Redesigning a nanobody against cytochrome b-c1 complex subunit 7

The target is cytochrome b-c1 complex subunit 7 from Mesangiospermae: MASTFSKWLVDPKKNPLAAIHKKSLSARLRNYGLRYDDLHDPMYDLDVKEALNRLPREIVDARIQRLKRAMDLSMKHQYLPEDLQAMQTPFRSYLQEMLALVKRERAEREALGALPLYQRTIP

The starting nanobody, numbered sequentially rather than by an antibody scheme: QLQLVETGGGLVKPGGSLRLSCVVSGFASNALLKAWVRQAPGKELEWVSDITSDGEYIYYADSVKGRFTISTDNAKNTLYLQMSSLKPEDTAVYYCARLDLSPDEINLYWGQGTQVTVSS

Backbone model:
């Protein structure tokens, strides 16, 4: 019973509350001209830091300018004009492909370091 | 509740120096971008300087380049602005601002400001 109900709670196709949360986040991102990928913090996630270091400079510069614009709008108690909000693509990724590559490379290094040992020492 | 408190303002003669501090009280938080913004009497807000959380990207307004230095001490949750060669044009209320991440939310904070007055 709890297992079936729990699956319902986390599935957006079966749980409209999850869909409402994503709509609310999308609206907040559009208000400030932000993308979801902008919100990853390289200070506390070394894979994000590495991914940002590998991305083209212009993409990273654009991220910084979006963060600066969002802060400026908030300090002025404003949102982007509605026509600009409509042009936003808050969930279009620029980071996730590189982040996945960075994570896959780290996992491969860890597995290679462990794989010979794991194969030799598995009881 | 996060509070930003700016300190270090005051009255200084032209050519003098001040160091502004912005301390976060109440908890540690993830700041994606931190900034100093100022407002002179009767003027609009002017973006002075900003720094990313990891310190990799720093911006200065042309009017302050070479005279002001932004820095951050993430262990103390403190943002600094070292101001040198101060001019009467630098007279303003200086605010610190932060863009913080929390679970699935965008939180934009700014303090109440500290007055800097540069006068003979």
């Amino acid at each position: 019973m709890a297992s079936t109900f729990s699956k319902w709670l986390v599935d957006p196709k079966k749980n409209p509350l999850a869909a409402i949360h994503k709509k609310s986040l999308s609206a907040r991102l559009r208000n400030y001209g932000l993308r979801y990928d902008d919100l990853h913090d390289p200070m506390y996630d070394l894979d994000v830091k590495e991914a940002l270091n590998r991305l083209p400079r212009e993409i990273v510069d654009a991220r910084i300018q979006r963060l600066k614009r969002a802060m400026d709008l908030s300090m002025k108690h404003q949102y982007l004009p509605e026509d600009l909000q409509a042009m936003q693509t808050p969930f279009r990724s620029y980071l996730q492909e590189m982040l996945a590559l960075v994570k896959r490379e780290r996992a491969e290094r860890e597995a290679l370091g462990a794989l010979p040992l794991y194969q030799r020492t598995i009881p | 509740q996060l509070q930003l408190v700016e300190t270090g303002g005051g009255l200084v003669k032209p050519g003098g120096s001040l160091r502004l501090s912005c301390v976060v009280s109440g908890f540690a938080s993830n700041a994606l971008l931190k900034a100093w913004v100022r407002q002179a009497p009767g003027k609009e807000l002017e973006w002075v300087s900003d720094i990313t959380s990891d310190g990799e990207y720093i911006y200065y307004a042309d009017s302050v380049k070479g005279r002001f230095t932004i820095s951050t001490d993430n262990a103390k949750n403190t943002l600094y602005l070292q101001m040198s060669s101060l001019k009467p044009e630098d007279t303003a209320v200086y605010y610190c601002a932060r863009l913080d991440l929390s679970p699935d939310e965008i939180n934009l904070y700014w303090g109440q400001g500290t007055q800097v007055t540069v006068s003979s």

All structures and binding outcomes here are predictions from a modeled interface, not measurements.

1. After L99F, the binder is predicted to bind tighter than the starting design. Leucine at this CDR3 position touches the target's L67 and M71. Phenylalanine keeps both and also reaches L34, L39 and A70, so the larger ring probably fills this hydrophobic patch more completely. The change is kept, and this design becomes the running best.

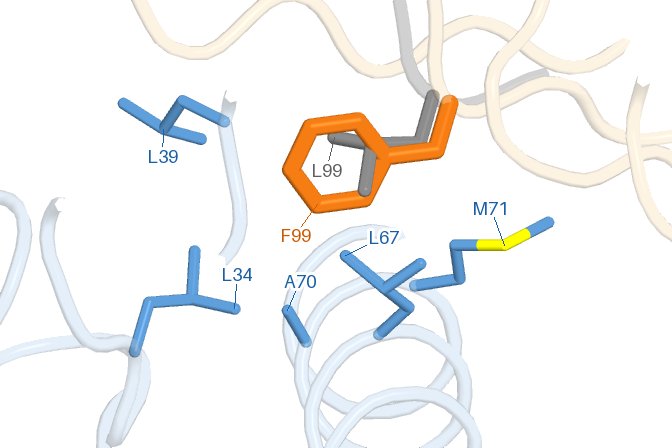
L99F, with the old side chain in gray, the new one in orange, and target residues L34, L39, L67, A70 and M71 in blue. Only one of the repeated predictions is pictured each time, with dashes for its possible hydrogen bonds; only those that persist from model to model count as bonds in the text.

2. The binder with F99Y and L108F is a weaker predicted hit than the running best, and both changes are dropped. L108, also in CDR3, lies against the target's Y32, A70, M71 and S74, next to the patch under F99. The variant cannot be placed reliably on the target. A buried hydroxyl or crowding between the rings could be responsible, but this trial cannot separate the changes.

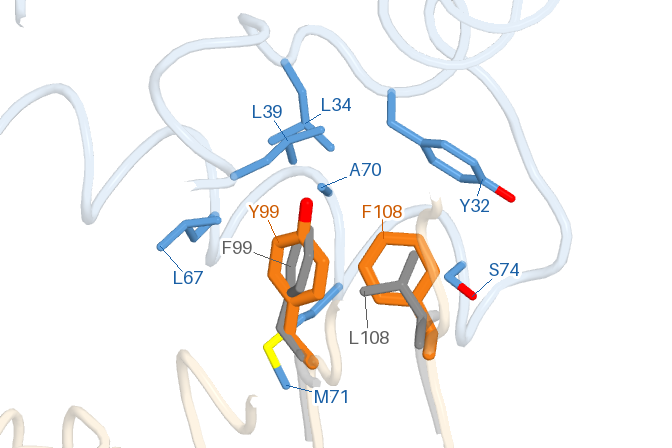
F99Y and L108F, with target residues Y32, L34, L39, L67, A70, M71 and S74.

3. Versus the running best, A35L is predicted to bind much worse. This CDR1 alanine only grazes the target's M71, and with leucine there is no trustworthy model of the complex. There may simply be no room for a larger side chain, so slight contact need not mean spare space. Alanine stays.

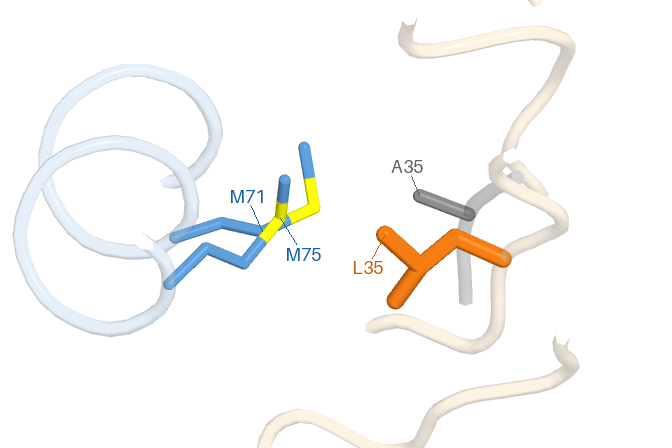
A35L, with target residues M71 and M75.

4. Introduce L101V and what you get is a large improvement in predicted binding. Leucine at this CDR3 position touches the target's L39 and D41, whereas valine keeps only D41. Losing a contact does not explain the gain, though a shorter, beta-branched side chain might let the loop settle more comfortably. V101 joins F99 in the running best.

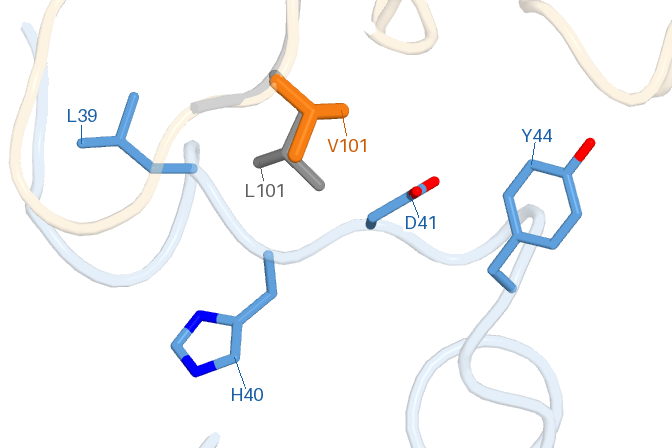
L101V, with target residues L39, H40, D41 and Y44.

5. After R98K, the binder is expected to bind much more loosely. The CDR3 arginine just brushes the target's M71, and lysine makes no lasting contact. Elsewhere, the binder's V101 shifts from target D41 to L39, and its W110 loses target S74. These small differences hardly account for the decline; perhaps arginine supports the loop's shape in a way that charge alone cannot. R98 is retained.

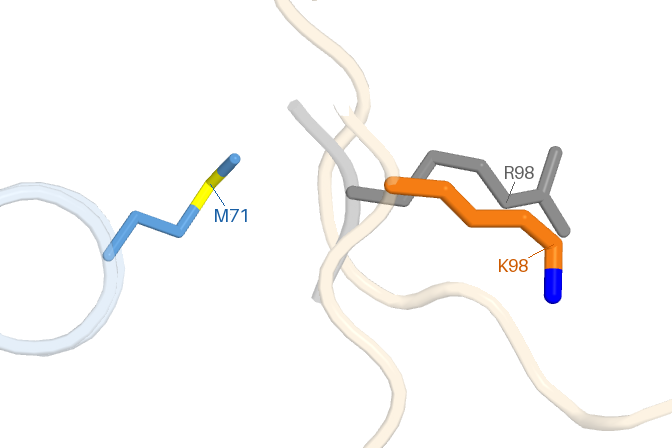
R98K, with target residue M71.

6. The binder with F99Y alone is a far weaker predicted hit than the running best, and no dependable bound structure emerges. The only addition is a hydroxyl, on a ring that sits among the target's L34, L39, L67, A70 and M71. These side chains offer no good hydrogen-bond partner, so burying a polar group there is probably costly. Phenylalanine stays.

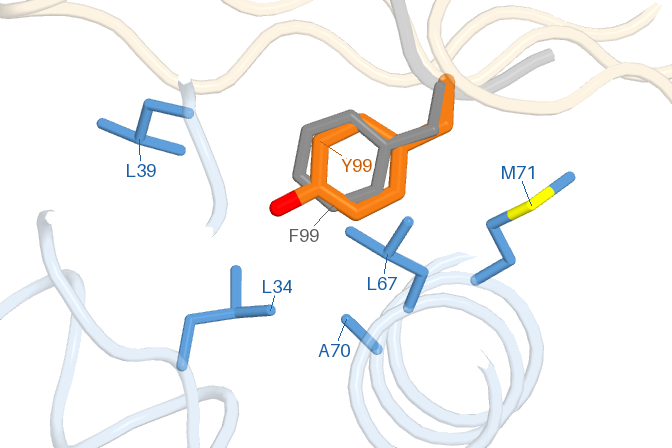
F99Y, with target residues L34, L39, L67, A70 and M71.

7. Versus the running best, L33V with Y59L is expected to bind much worse. L33 in CDR1 rests on the target's helical residues L67, K68 and M71, while Y59 in CDR2 only skims K68. The variant's placement is too uncertain to read contacts from. Valine may fall short of the helix, but losing the tyrosine could matter too. Neither change is kept.

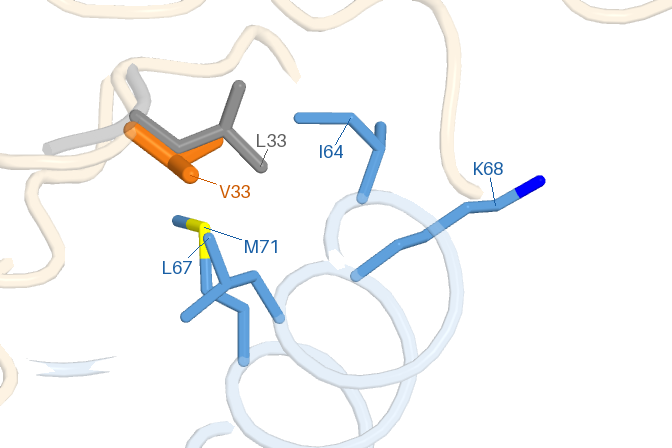
L33V, with target residues I64, L67, K68 and M71.

8. Introduce D54K with R98K and you get a steep decline in predicted binding. D54 in CDR2 forms a salt bridge with the target's K49. Lysine instead touches target M43 and puts positive charge near K49, and the binder's E56 loses its own bridge to that residue. Repulsion is plausible, but R98K already does badly alone, so the cost of D54K is unknown. Both are discarded.

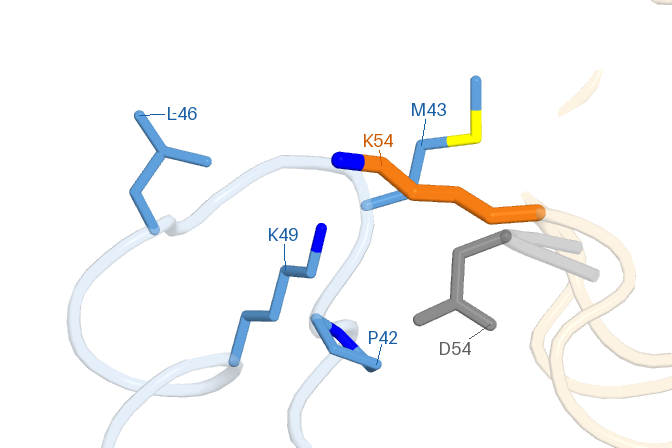
D54K, with target residues P42, M43, L46 and K49.

9. After N30I, the binder is predicted to bind more loosely. This CDR1 asparagine leans on the target's Y44, and isoleucine touches D41 as well. CDR2 gains contacts, while the binder's V101 loses target D41 and its I106 loses target Y32. That mixed exchange gives no clear explanation, although a nonpolar group against a carboxylate may be unfavorable. The change is dropped.

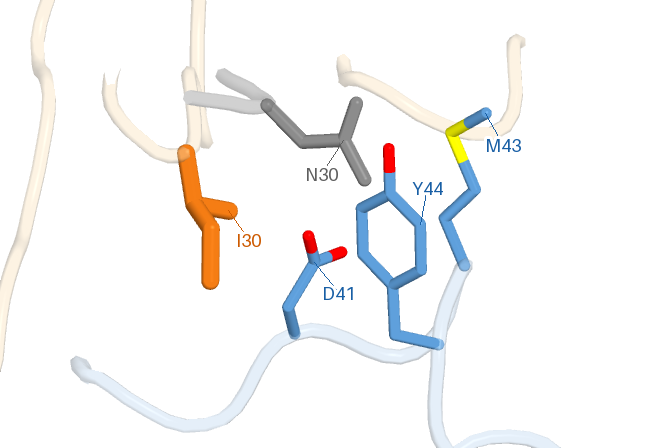
N30I, with target residues D41, M43 and Y44.

10. The binder with L33N is a far weaker predicted hit than the running best, with no convincing bound arrangement. Asparagine is close to leucine in size, but its amide is a poor match for the target's L67, M71 and the aliphatic stem of K68. This suggests that the position needs hydrophobic packing. Leucine stays.

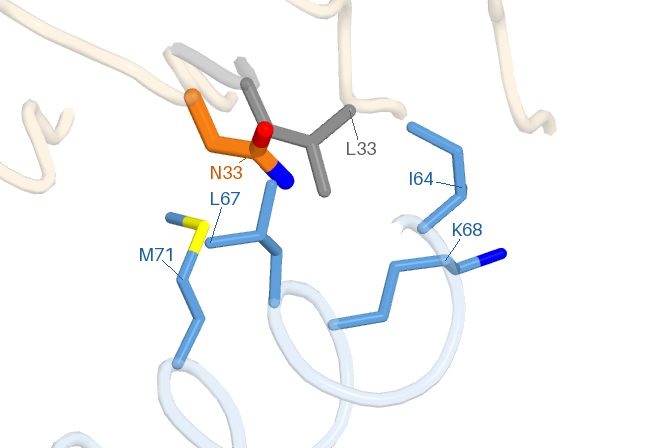
L33N, with target residues I64, L67, K68 and M71.

11. Versus the running best, F99L is predicted to bind worse. Returning to leucine keeps the target's L67 and M71 but gives up L34, L39 and A70, and the binder's I106 also loses target R28 and Y32. The ring's broader reach thus appears to matter with either leucine or valine at binder position 101. F99 is retained.

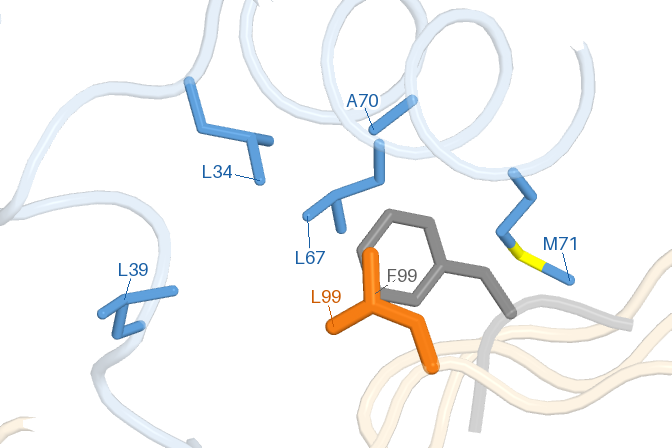
F99L, with target residues L34, L39, L67, A70 and M71.

12. Introduce N30R with I106F and the result is a large improvement in predicted binding. Arginine touches the target's Y44, as asparagine does. In CDR3, phenylalanine keeps isoleucine's contacts with target R28, L29, Y32 and L34, adds L25 and L39, and makes a backbone hydrogen bond to R28. Fuller packing is a plausible explanation, though the arginine may also contribute. Both changes enter the running best.

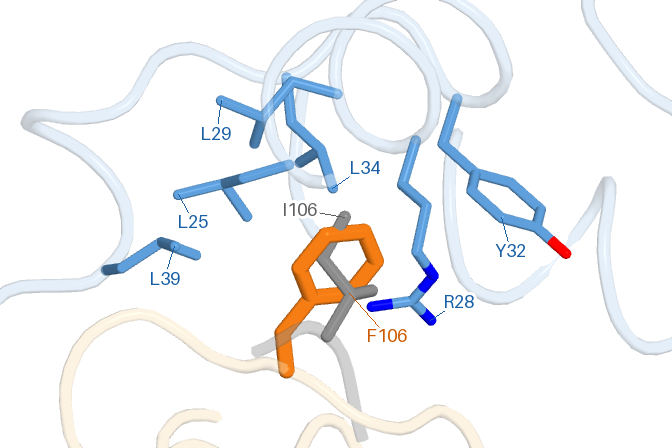
I106F, with target residues L25, R28, L29, Y32, L34 and L39.

13. After F106L, the binder is expected to bind much more loosely. Leucine holds on to the target's R28 and L39 but loses L25, L29, Y32, L34 and this position's backbone hydrogen bond. With the binder's R30 unchanged, the comparison isolates position 106 and suggests that a hydrophobic side chain here also needs the ring's size and shape. F106 stays.

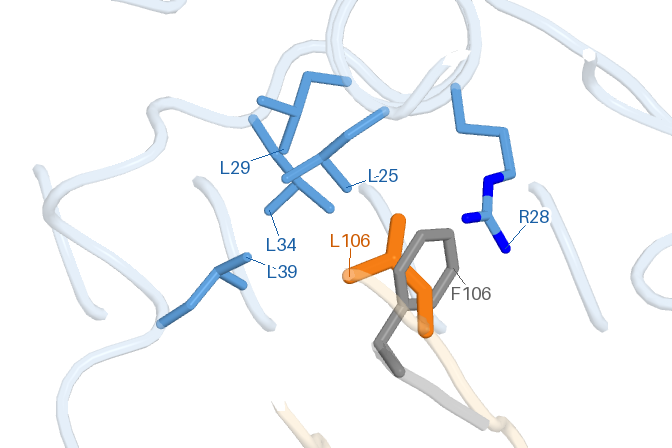
F106L, with the old binder laid onto the new pose beside target residues L25, R28, L29, L34 and L39.

14. The binder with Y57W is predicted to be a comparable hit to the running best. The CDR2 tyrosine lies against the target's I64, and tryptophan extends to D61 as well. Extra ring surface beside an acidic residue apparently adds little, and tyrosine is retained.

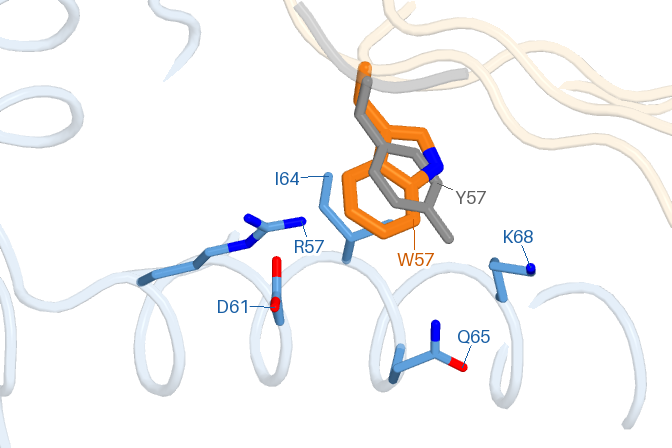
Y57W, with target residues R57, D61, I64, Q65 and K68.

15. Versus the running best, D54L is expected to bind about equally well. The salt bridges from the binder's D54 and E56 to target K49 disappear. Leucine instead nestles against the target's P42, M43 and K49, while the binder's T52 picks up target I64. New packing may offset the lost charge pairing. The change is not carried forward.

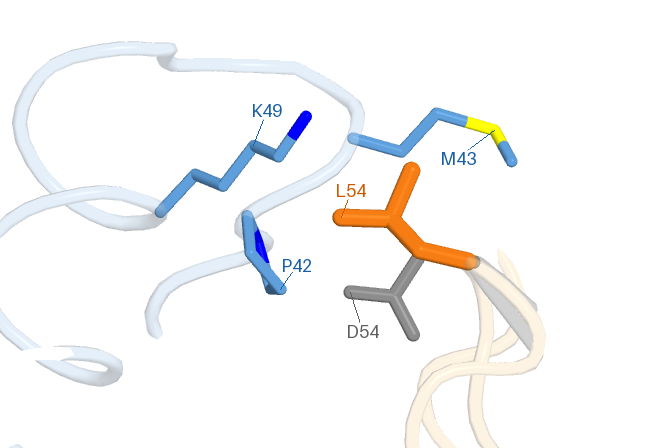
D54L, with target residues P42, M43 and K49.

16. Introduce Y57I and there is no real shift in predicted binding. Isoleucine preserves the contact with the target's I64, so an aromatic ring seems unnecessary here. The binder's D54 loses its bridge to target K49 without evident cost. The running best is unchanged.

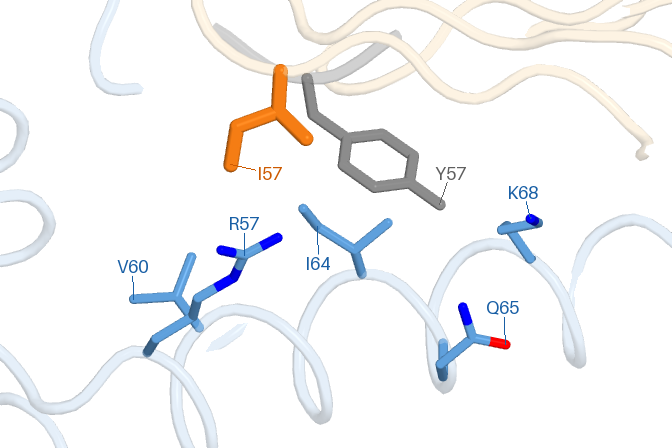
Y57I, with target residues R57, V60, I64, Q65 and K68.

The best design overall comes from trial 12. It carries N30R, L99F, L101V and I106F, has a confidently modeled interface, and is predicted to bind far better than the start.

Its sequence is: QLQLVETGGGLVKPGGSLRLSCVVSGFASRALLKAWVRQAPGKELEWVSDITSDGEYIYYADSVKGRFTISTDNAKNTLYLQMSSLKPEDTAVYYCARFDVSPDEFNLYWGQGTQVTVSS

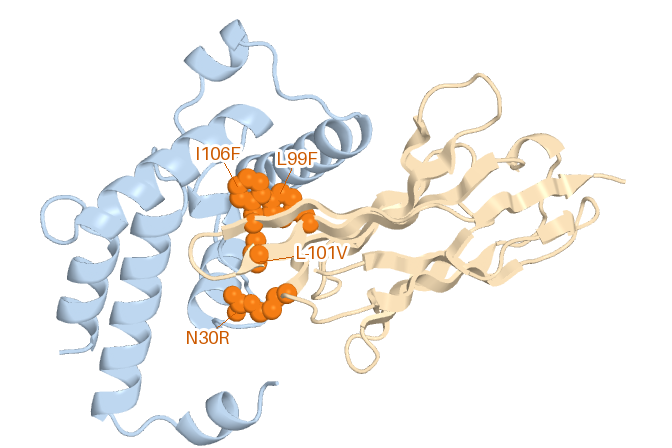
The final complex, with the target in pale blue, the binder in pale orange, and side chains that differ from the start as orange spheres.

The predictions favor a binder that covers this target's hydrophobic surface with phenylalanines in CDR3: F99 against target L34, L39, L67, A70 and M71, and F106 against target L25, R28, L29, Y32, L34 and L39. Around these rings, they favor valine over leucine at binder position 101, leucine at 33, a small alanine at 35 and arginine at 98. The binder's L32 and L108 extend the packing, and its framework residues V37, L45, W47, Y95 and W110 cover the target around M71 and M75, although none of these is tested alone. Nor is the binder's R30.

The CDR2 positions changed singly look more forgiving: tyrosine, tryptophan and isoleucine all serve at 57, and either aspartate or leucine serves at 54. The models argue against polar groups at binder positions 33 and 99, leucine in place of either phenylalanine, extra bulk at 35, isoleucine at 30 and lysine at 98. More tentatively, they also disfavor positive charge facing the target's K49.